The target is a bacterial DUF3764 domain-containing protein.

Target sequence: MTETTVLDFRLSNSFEEYRDHMNAPEQQAMFAQMGVSTFYIGVCKDDPTRATVMFQGPENVLHDVFINPETKPVVEASGHVYDGTVITRWLA

Starting nanobody sequence, numbered sequentially rather than by an antibody scheme: EVQLVESGGGVVQPGGSLRLSCVASRIDFRESAMAWYRQTPGNQRDWLATIWTDGWTLYADSVKGRFTVSRDNAKNTVYLQMNSLRPEDTALYYCRDFREGYWGQGTLVTVSS

The two are predicted to dock like this:
Amino acid sequence: MTETTVLDFRLSNSFEEYRDHMNAPEQQAMFAQMGVSTFYIGVCKDDPTRATVMFQGPENVLHDVFINPETKPVVEASGHVYDGTVITRWLA
Amino acid sequence: EVQLVESGGGVVQPGGSLRLSCVASRIDFRESAMAWYRQTPGNQRDWLATIWTDGWTLYADSVKGRFTVSRDNAKNTVYLQMNSLRPEDTALYYCRDFREGYWGQGTLVTVSS
Repeated sequence: MTETTVLDFRLSNSFEEYRDHMNAPEQQAMFAQMGVSTFYIGVCKDDPTRATVMFQGPENVLHDVFINPETKPVVEASGHVYDGTVITRWLA
Repeated sequence: EVQLVESGGGVVQPGGSLRLSCVASRIDFRESAMAWYRQTPGNQRDWLATIWTDGWTLYADSVKGRFTVSRDNAKNTVYLQMNSLRPEDTALYYCRDFREGYWGQGTLVTVSS
């Protein structure tokens, strides 16, 4: 069963820097090992410090990794401010 | 067609140790993060640990310091070393391939005095 995970969060860098980090081959390789892919990366038109990303992958995988506090430094290397991230999970 | 086979479960006294193995076949093991879960009757499967292909690991708080996940890419095998076992660790233990989402059939660990 596939799961869509939507993250809404604040940026500590520019959206271009965030997007370049997320699209980097090394980052995409880490997602691929999890069976996870990004299918949307966007910035809020009215507030350039807010972004959203949407992942598709196997059920529970992205969520279980993300909520582990040890991932905070890894997540924040992208410019994604970990604290205050809103997570929603969708099944199709 | 079976992609993941767990083994090494058994009965052990509190404070004891067990080493679980999970042998993978028909998957791209060297391209997959591998994980261990456990399940008690009537409950969802609980995530315990994940290991990426380069050896990076994450653990659930409930097992950190007591359990160690490792992998041998040449043998397509992932391991779970379980130390200082407690009665609450009694469960069916599953291996999972994150890339394709396959599950093993599970191996039973019973911790009882």

All structures and binding effects described here are inferred by computation, and none is observed in an experiment.

In the first round, the binder's Arg96Lys variant is set against the starting design, and its predicted binding is far inferior. Arg96, in CDR3, donates a hydrogen bond to the backbone of target Glu59. Lysine keeps the positive charge, yet the variant cannot be placed on the target with confidence. This suggests that arginine's longer reach or its broad guanidinium group matters beyond charge alone. The starting design remains the incumbent.

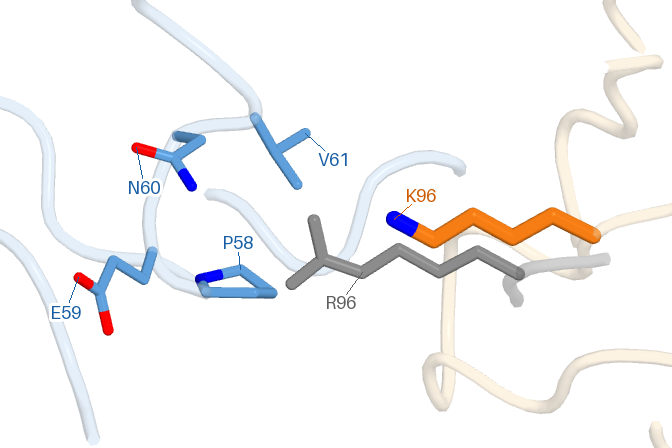
Arg96Lys is shown beside target Pro58, Glu59, Asn60 and Val61, with the old side chain in gray, the new one in orange and target residues in blue. In every panel, a dashed line is a polar contact in that particular model; a bond that most other predictions lack is treated as absent in the text.

Next it is Arg96Met that is evaluated, and the result is modelled as a far looser binder than the incumbent. Methionine is long and flexible, but its side chain is uncharged and cannot donate the hydrogen bond to target Glu59. No reliable binding geometry emerges, so a roughly similar shape appears insufficient.

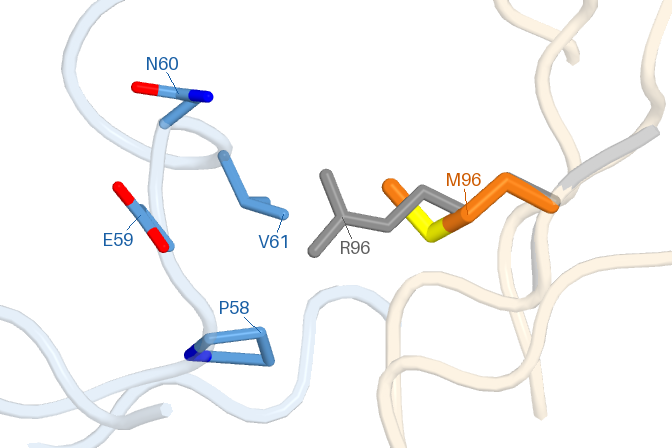
Arg96Met is laid onto the incumbent's pose near target Pro58, Glu59, Asn60 and Val61.

The computed binding call for Ala33Leu is a large loss. The binder's Ala33, in CDR1, rests against target Gln33, and the two residues share a hydrogen bond between their backbones. With leucine, the arrangement of the complex becomes uncertain. Backbone pairing holds two chains close together, and there is probably too little room for the larger side chain.

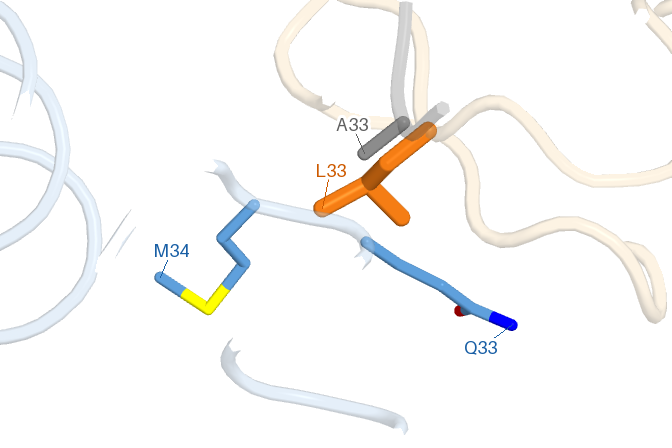
Ala33Leu is shown with target Gln33 and Met34.

If the binder takes on Ser32Thr/Ala33Thr/Trp52Val/Arg99Thr, its engagement with the target is expected to be severely impaired. All four positions lie around target Gln33. Ser32 grazes it, Ala33 and Arg99 pair with its backbone, and Arg99 also bonds to the backbone of target Ala32. Trp52, in CDR2, covers target Met30, Gln33, Met34 and Val65, a surface that valine could hardly span. The variant has no dependable pose, and the damage cannot be assigned to any one mutation.

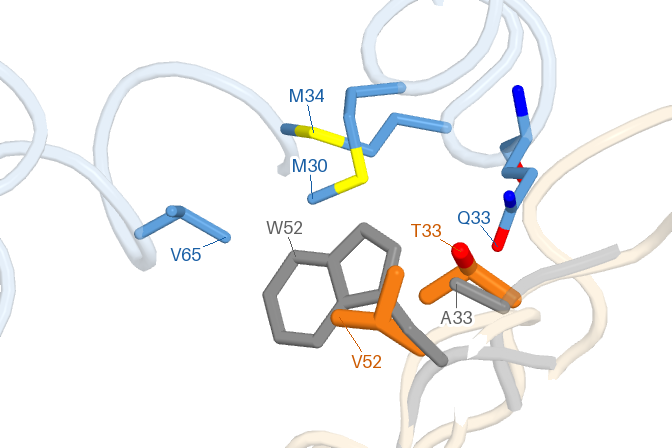
Trp52Val and Ala33Thr are laid onto the incumbent's pose beside target Met30, Gln33, Met34 and Val65.

Predicted binding strength for the Phe98Leu variant is higher than for the incumbent. In CDR3, Phe98 lies against target Met34 and Val61, whereas leucine keeps only the Met34 contact. The neighbouring Arg99 now settles against target Ala32. Elsewhere, the binder's Tyr37 and Trp47 lose their contacts with target Asp64, and its Leu58 parts from target Glu70. Leucine is a reasonable partner for methionine, but these contacts do not readily explain the gain. Phe98Leu is carried forward.

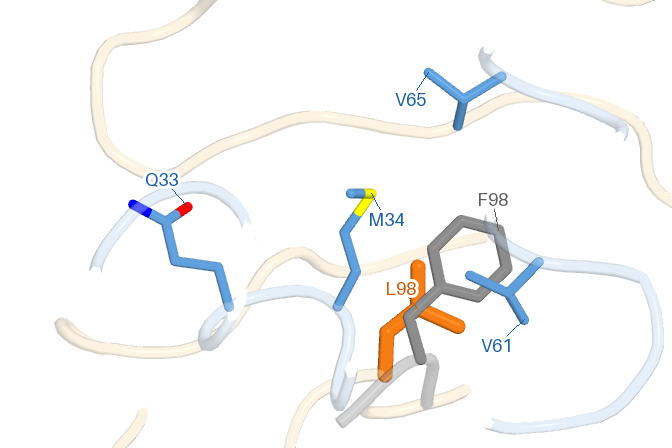
Phe98Leu is shown among target Gln33, Met34, Val61 and Val65.

The Arg96Tyr variant is set against this new incumbent, and its modelled binding is far inferior. In the Leu98 background, Arg96 only brushes target Pro58 and Val61, yet replacing it leaves no trustworthy pose. A rigid, neutral ring may fit poorly where a flexible cation sat. Sparse contacts in one model do not mean that a residue is free to change.

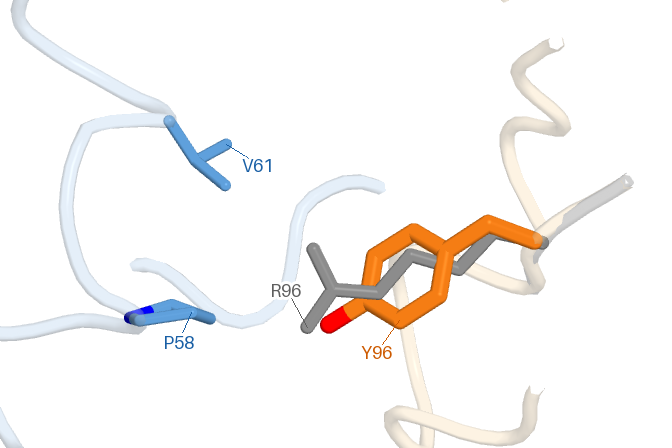
Arg96Tyr is superimposed on the incumbent's pose next to target Pro58 and Val61.

When Leu98Gln is evaluated, the result is predicted to be a looser binder than the incumbent. Glutamine reaches target Val61 as well as Met34. The binder's framework also gains contacts, Tyr37 with target Asp64 and Trp47 with target Asp64 and Asn68, while Arg99 stops resting on target Ala32. The added contacts bring no benefit, plausibly because a polar amide gives up water to lie against nonpolar side chains. Leucine stays.

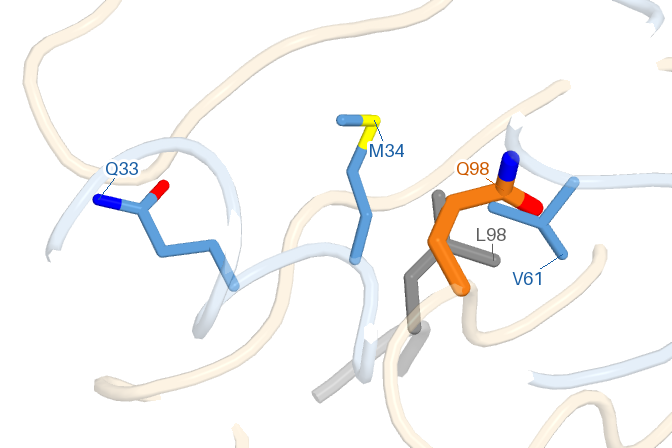
Leu98Gln is shown with target Gln33, Met34 and Val61.

The computed binding call for Glu31Leu is essentially no change. Either residue at this CDR1 position only skims target Gln33. The binder's Leu58 regains contact with target Glu70, while its Arg99 loses packing against target Ala32. Position 31 seems too peripheral for a hydrophobic side chain to find a partner, and the mutation is not kept.

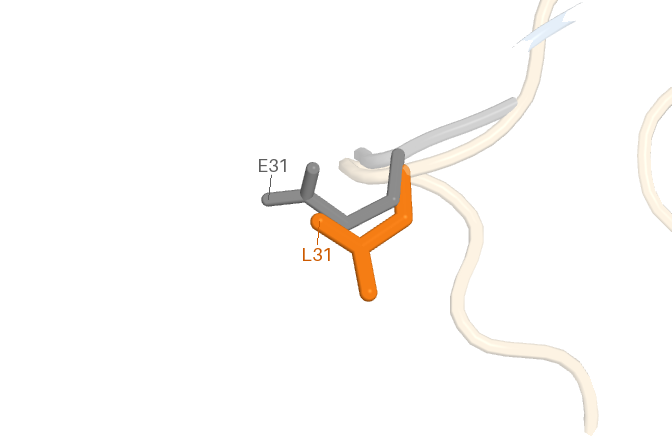
Glu31Leu is shown with no target residue near enough to be drawn.

If the binder takes on Trp52Phe/Thr53Val/Leu98Tyr/Glu100Thr, its engagement with the target is expected to be enhanced. Phe52 holds target Met34 and Val65, though in this model it gives up tryptophan's contacts with Met30 and Gln33. Val53 loses threonine's side-chain hydrogen bond to target Gln33 but retains the backbone bond and the packing. Tyr98 spans target Met34 and Val61, and Thr100 lightly meets target Pro58, where glutamate had no lasting contact.

Further away, the binder's Tyr37 and Arg96 recover their hydrogen bonds to target Asp64 and the Glu59 backbone, respectively. Its Trp47 meets target Asn68, and its Arg99 loses packing against target Ala32. This round alone cannot divide the credit, and all four mutations pass into the new incumbent.

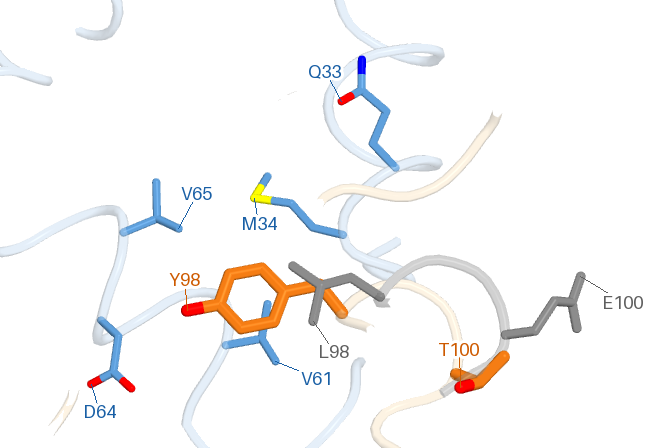
Leu98Tyr and Glu100Thr are shown with target Gln33, Met34, Val61, Asp64 and Val65.

Predicted binding strength for the Arg30Asp variant is about level with the incumbent. Neither residue at this CDR1 position makes a persistent contact with the target, which probably explains why even a charge reversal is tolerated. Arg30 is retained.

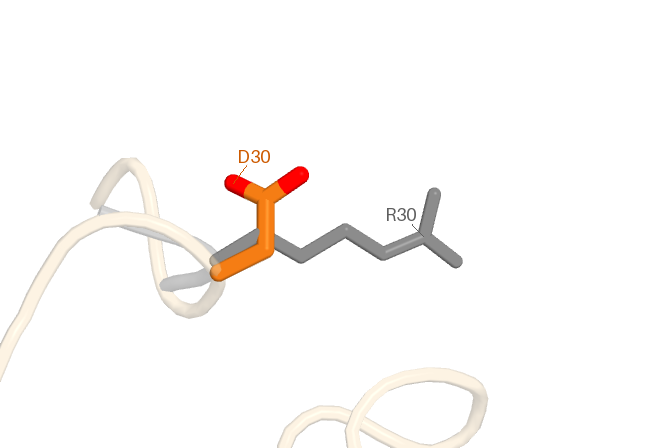
Arg30Asp is shown without any target residue in drawing range.

The Phe52Val variant is compared with the incumbent, and its computed binding is far inferior. The phenyl ring lies on target Met34 and Val65, whereas valine meets only Met30. The binder's Leu58 also loses contact with target Asn68. Both side chains are nonpolar, so the likely difference is coverage: tryptophan and phenylalanine can spread across this patch, and a short, branched side chain cannot.

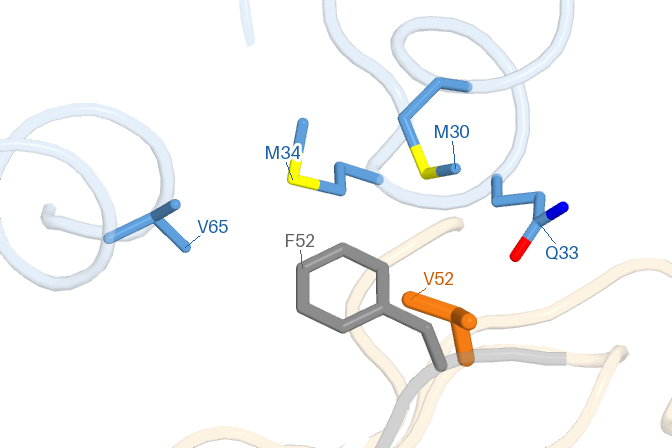
Phe52Val is shown against target Met30, Gln33, Met34 and Val65.

It is Ser32Thr/Ala33Val/Tyr59Leu/Arg96Lys that is evaluated next, and the result is modelled as a looser binder than the incumbent. Much of the interface survives. Thr32 still grazes target Gln33, and Val33 keeps the backbone pairing with it while adding contact with target Met34. In CDR2, Leu59 preserves the backbone hydrogen bond to target Asn68, and here Lys96 does reach the backbone of target Glu59.

What disappears is the backbone hydrogen bond from the binder's Val53 to target Gln33. Extra bulk in CDR1 may disturb that bond, and lysine may again be an imperfect substitute for arginine, but the combined mutations leave the cause open.

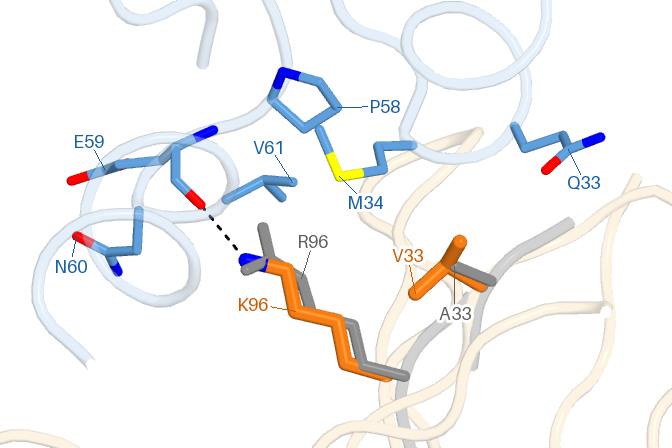
Arg96Lys and Ala33Val are shown with target Gln33, Met34 and the stretch from Pro58 to Val61.

The predicted binding call for Tyr98Leu is a loss. Both side chains touch target Met34 and Val61, so the identity of their partners does not explain the difference. Tyrosine may fill the space more completely in this background, although size cannot be the whole story, since leucine earlier outperforms phenylalanine. The reversal isolates one of the four mutations adopted together and supports keeping Tyr98.

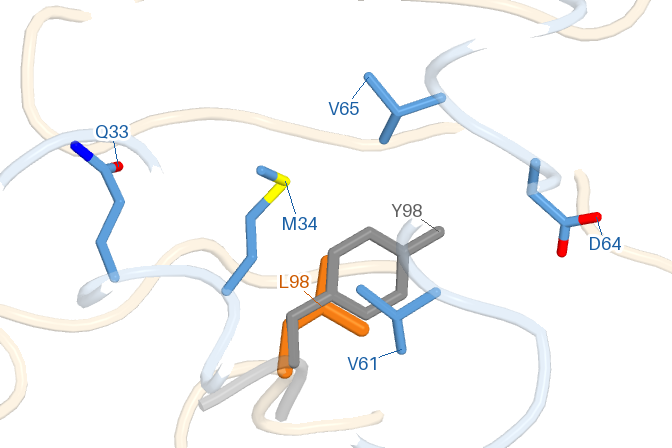
Tyr98Leu is shown among target Gln33, Met34, Val61, Asp64 and Val65.

If the binder takes on Arg96Ser, its engagement is expected to be greatly impaired. Arginine's hydrogen bond to the backbone of target Glu59 gives way to a complex with no well-defined arrangement. Serine can donate a hydrogen bond, but it lacks the charge and is probably much too short to bridge the same distance.

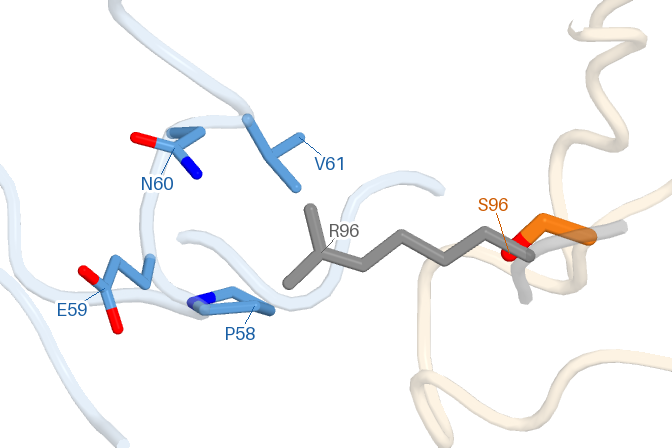
Arg96Ser is shown beside target Pro58, Glu59, Asn60 and Val61.

Modelled binding strength for the Arg96Gln variant is far lower than for the incumbent. Glutamine offers a longer polar side chain than serine, yet it misses the backbone of target Glu59 and only brushes Val61. Together with the other replacements, this suggests that the site depends on arginine's combination of reach, charge and hydrogen-bond geometry.

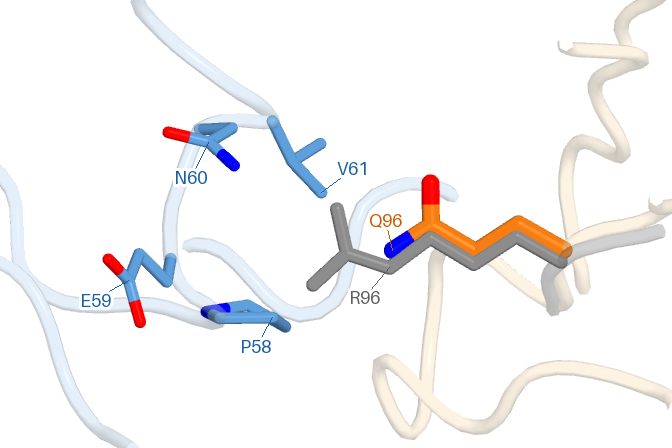
Arg96Gln is shown alongside target Pro58, Glu59, Asn60 and Val61.

The Glu31Gln/Trp56Gln/Leu58Tyr/Arg96Gln variant is set against the incumbent, and its predicted binding is far inferior. In the incumbent, Glu31 lies at the fringe of target Ala32 and Gln33. In CDR2, Trp56 covers target Thr71 and Val74, and Leu58 lies against target Asn68, Glu70 and Thr71. The variant cannot be positioned reliably. Because Arg96Gln alone removes the bond to target Glu59 and causes a large predicted loss, this round says little about the other three mutations.

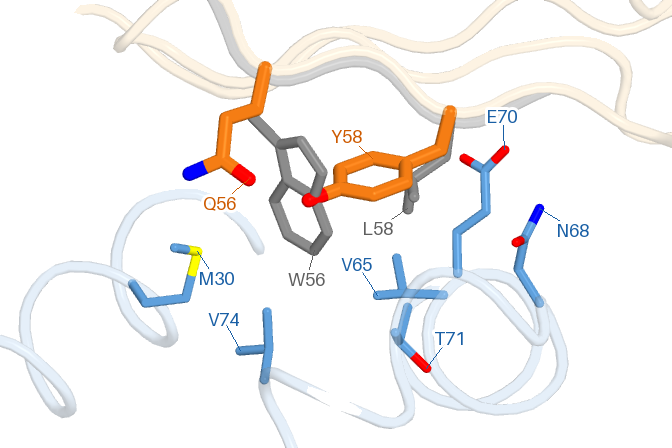
Leu58Tyr and Trp56Gln are laid onto the incumbent's pose with target Met30, Val65, Asn68, Glu70, Thr71 and Val74.

When Ser32His is evaluated, the result is predicted to be a tighter binder than the incumbent. Histidine, like serine, makes only glancing contact with target Gln33. The visible change is in CDR3, where Arg99 gains both packing against target Ala32 and a hydrogen bond to its backbone. The benefit may therefore be indirect, with the larger CDR1 residue helping to position the neighbouring loop. Ser32His is carried forward.

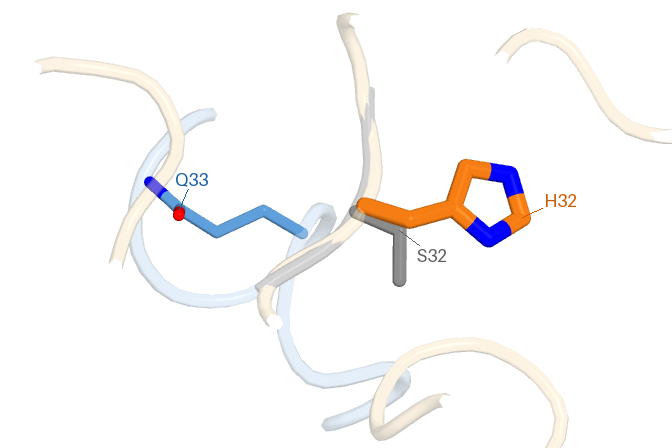
Ser32His is shown next to target Gln33.

The computed binding call for His32Leu/Tyr98Val/Arg99Asn/Gly101Trp is a large loss. In the incumbent, His32 borders target Gln33, Tyr98 covers target Met34 and Val61, Arg99 holds target Ala32 and Gln33, and Gly101 just reaches target Pro58. No credible pose remains after the mutations. Shortening residues 98 and 99 could remove packing, while tryptophan could crowd or reshape CDR3, but these effects cannot be separated. The incumbent stands.

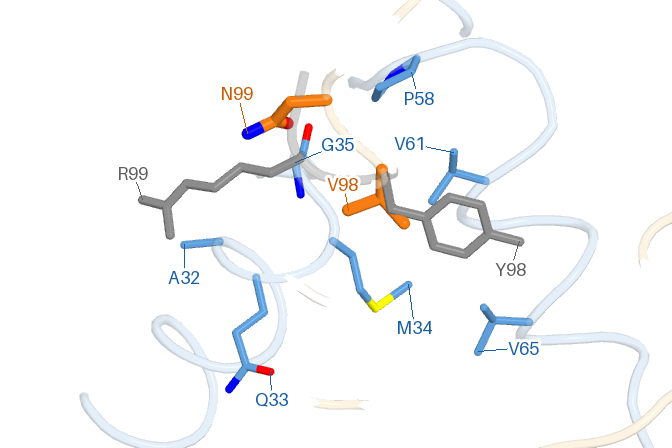
Tyr98Val and Arg99Asn are shown with target Ala32, Gln33, Met34, Gly35, Pro58, Val61 and Val65.

The best design overall carries Ser32His/Trp52Phe/Thr53Val/Phe98Tyr/Glu100Thr relative to the start. Its predicted binding is far better than that of the starting nanobody, and its interface is modelled with confidence.

Final sequence: EVQLVESGGGVVQPGGSLRLSCVASRIDFREHAMAWYRQTPGNQRDWLATIFVDGWTLYADSVKGRFTVSRDNAKNTVYLQMNSLRPEDTALYYCRDYRTGYWGQGTLVTVSS

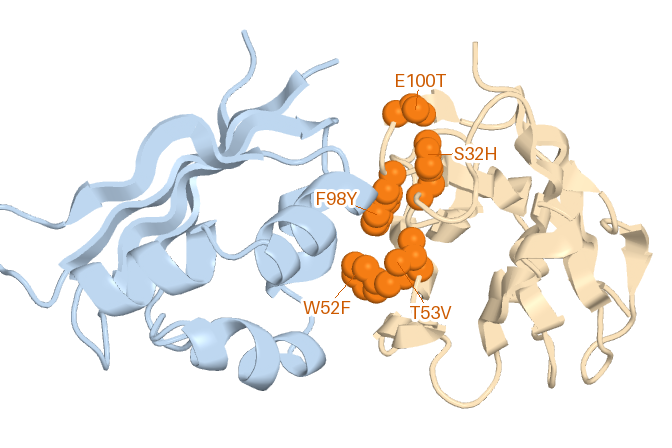
The whole final complex is shown with the target in pale blue, the binder in pale orange and the side chains that differ from the start as orange spheres.

Against this target, the predictions favor a binder that covers the nonpolar surface of target Met30, Met34, Val61 and Val65 and anchors itself to the backbone nearby. Binder position 52 is best served by an aromatic ring, with phenylalanine sufficient. At position 98, tyrosine is preferred to leucine in the improved background, and leucine to glutamine or phenylalanine in the earlier one. Position 96 calls for arginine, directed at the backbone of target Glu59, and every replacement tried there alone brings a large predicted loss.

Around target Ala32 and Gln33, the favored binder has a small Ala33, backbone hydrogen bonds from Ala33, Val53 and Arg99, and a histidine at position 32 that appears to help indirectly. The remaining modelled contacts join binder Tyr37 and Trp47 to target Asp64, binder Trp47, Leu58 and Tyr59 to target Asn68, and binder Trp56 to target Thr71 and Val74, with a salt bridge from binder Lys64 to target Glu70. None of this last group is mutated alone, so its side-chain requirements are less certain.

Binder positions 30 and 31 tolerate the single mutations tried, without benefit. The predictions argue against replacing Arg96, adding bulk at position 33, shrinking position 52 to valine, or placing a polar amide at position 98.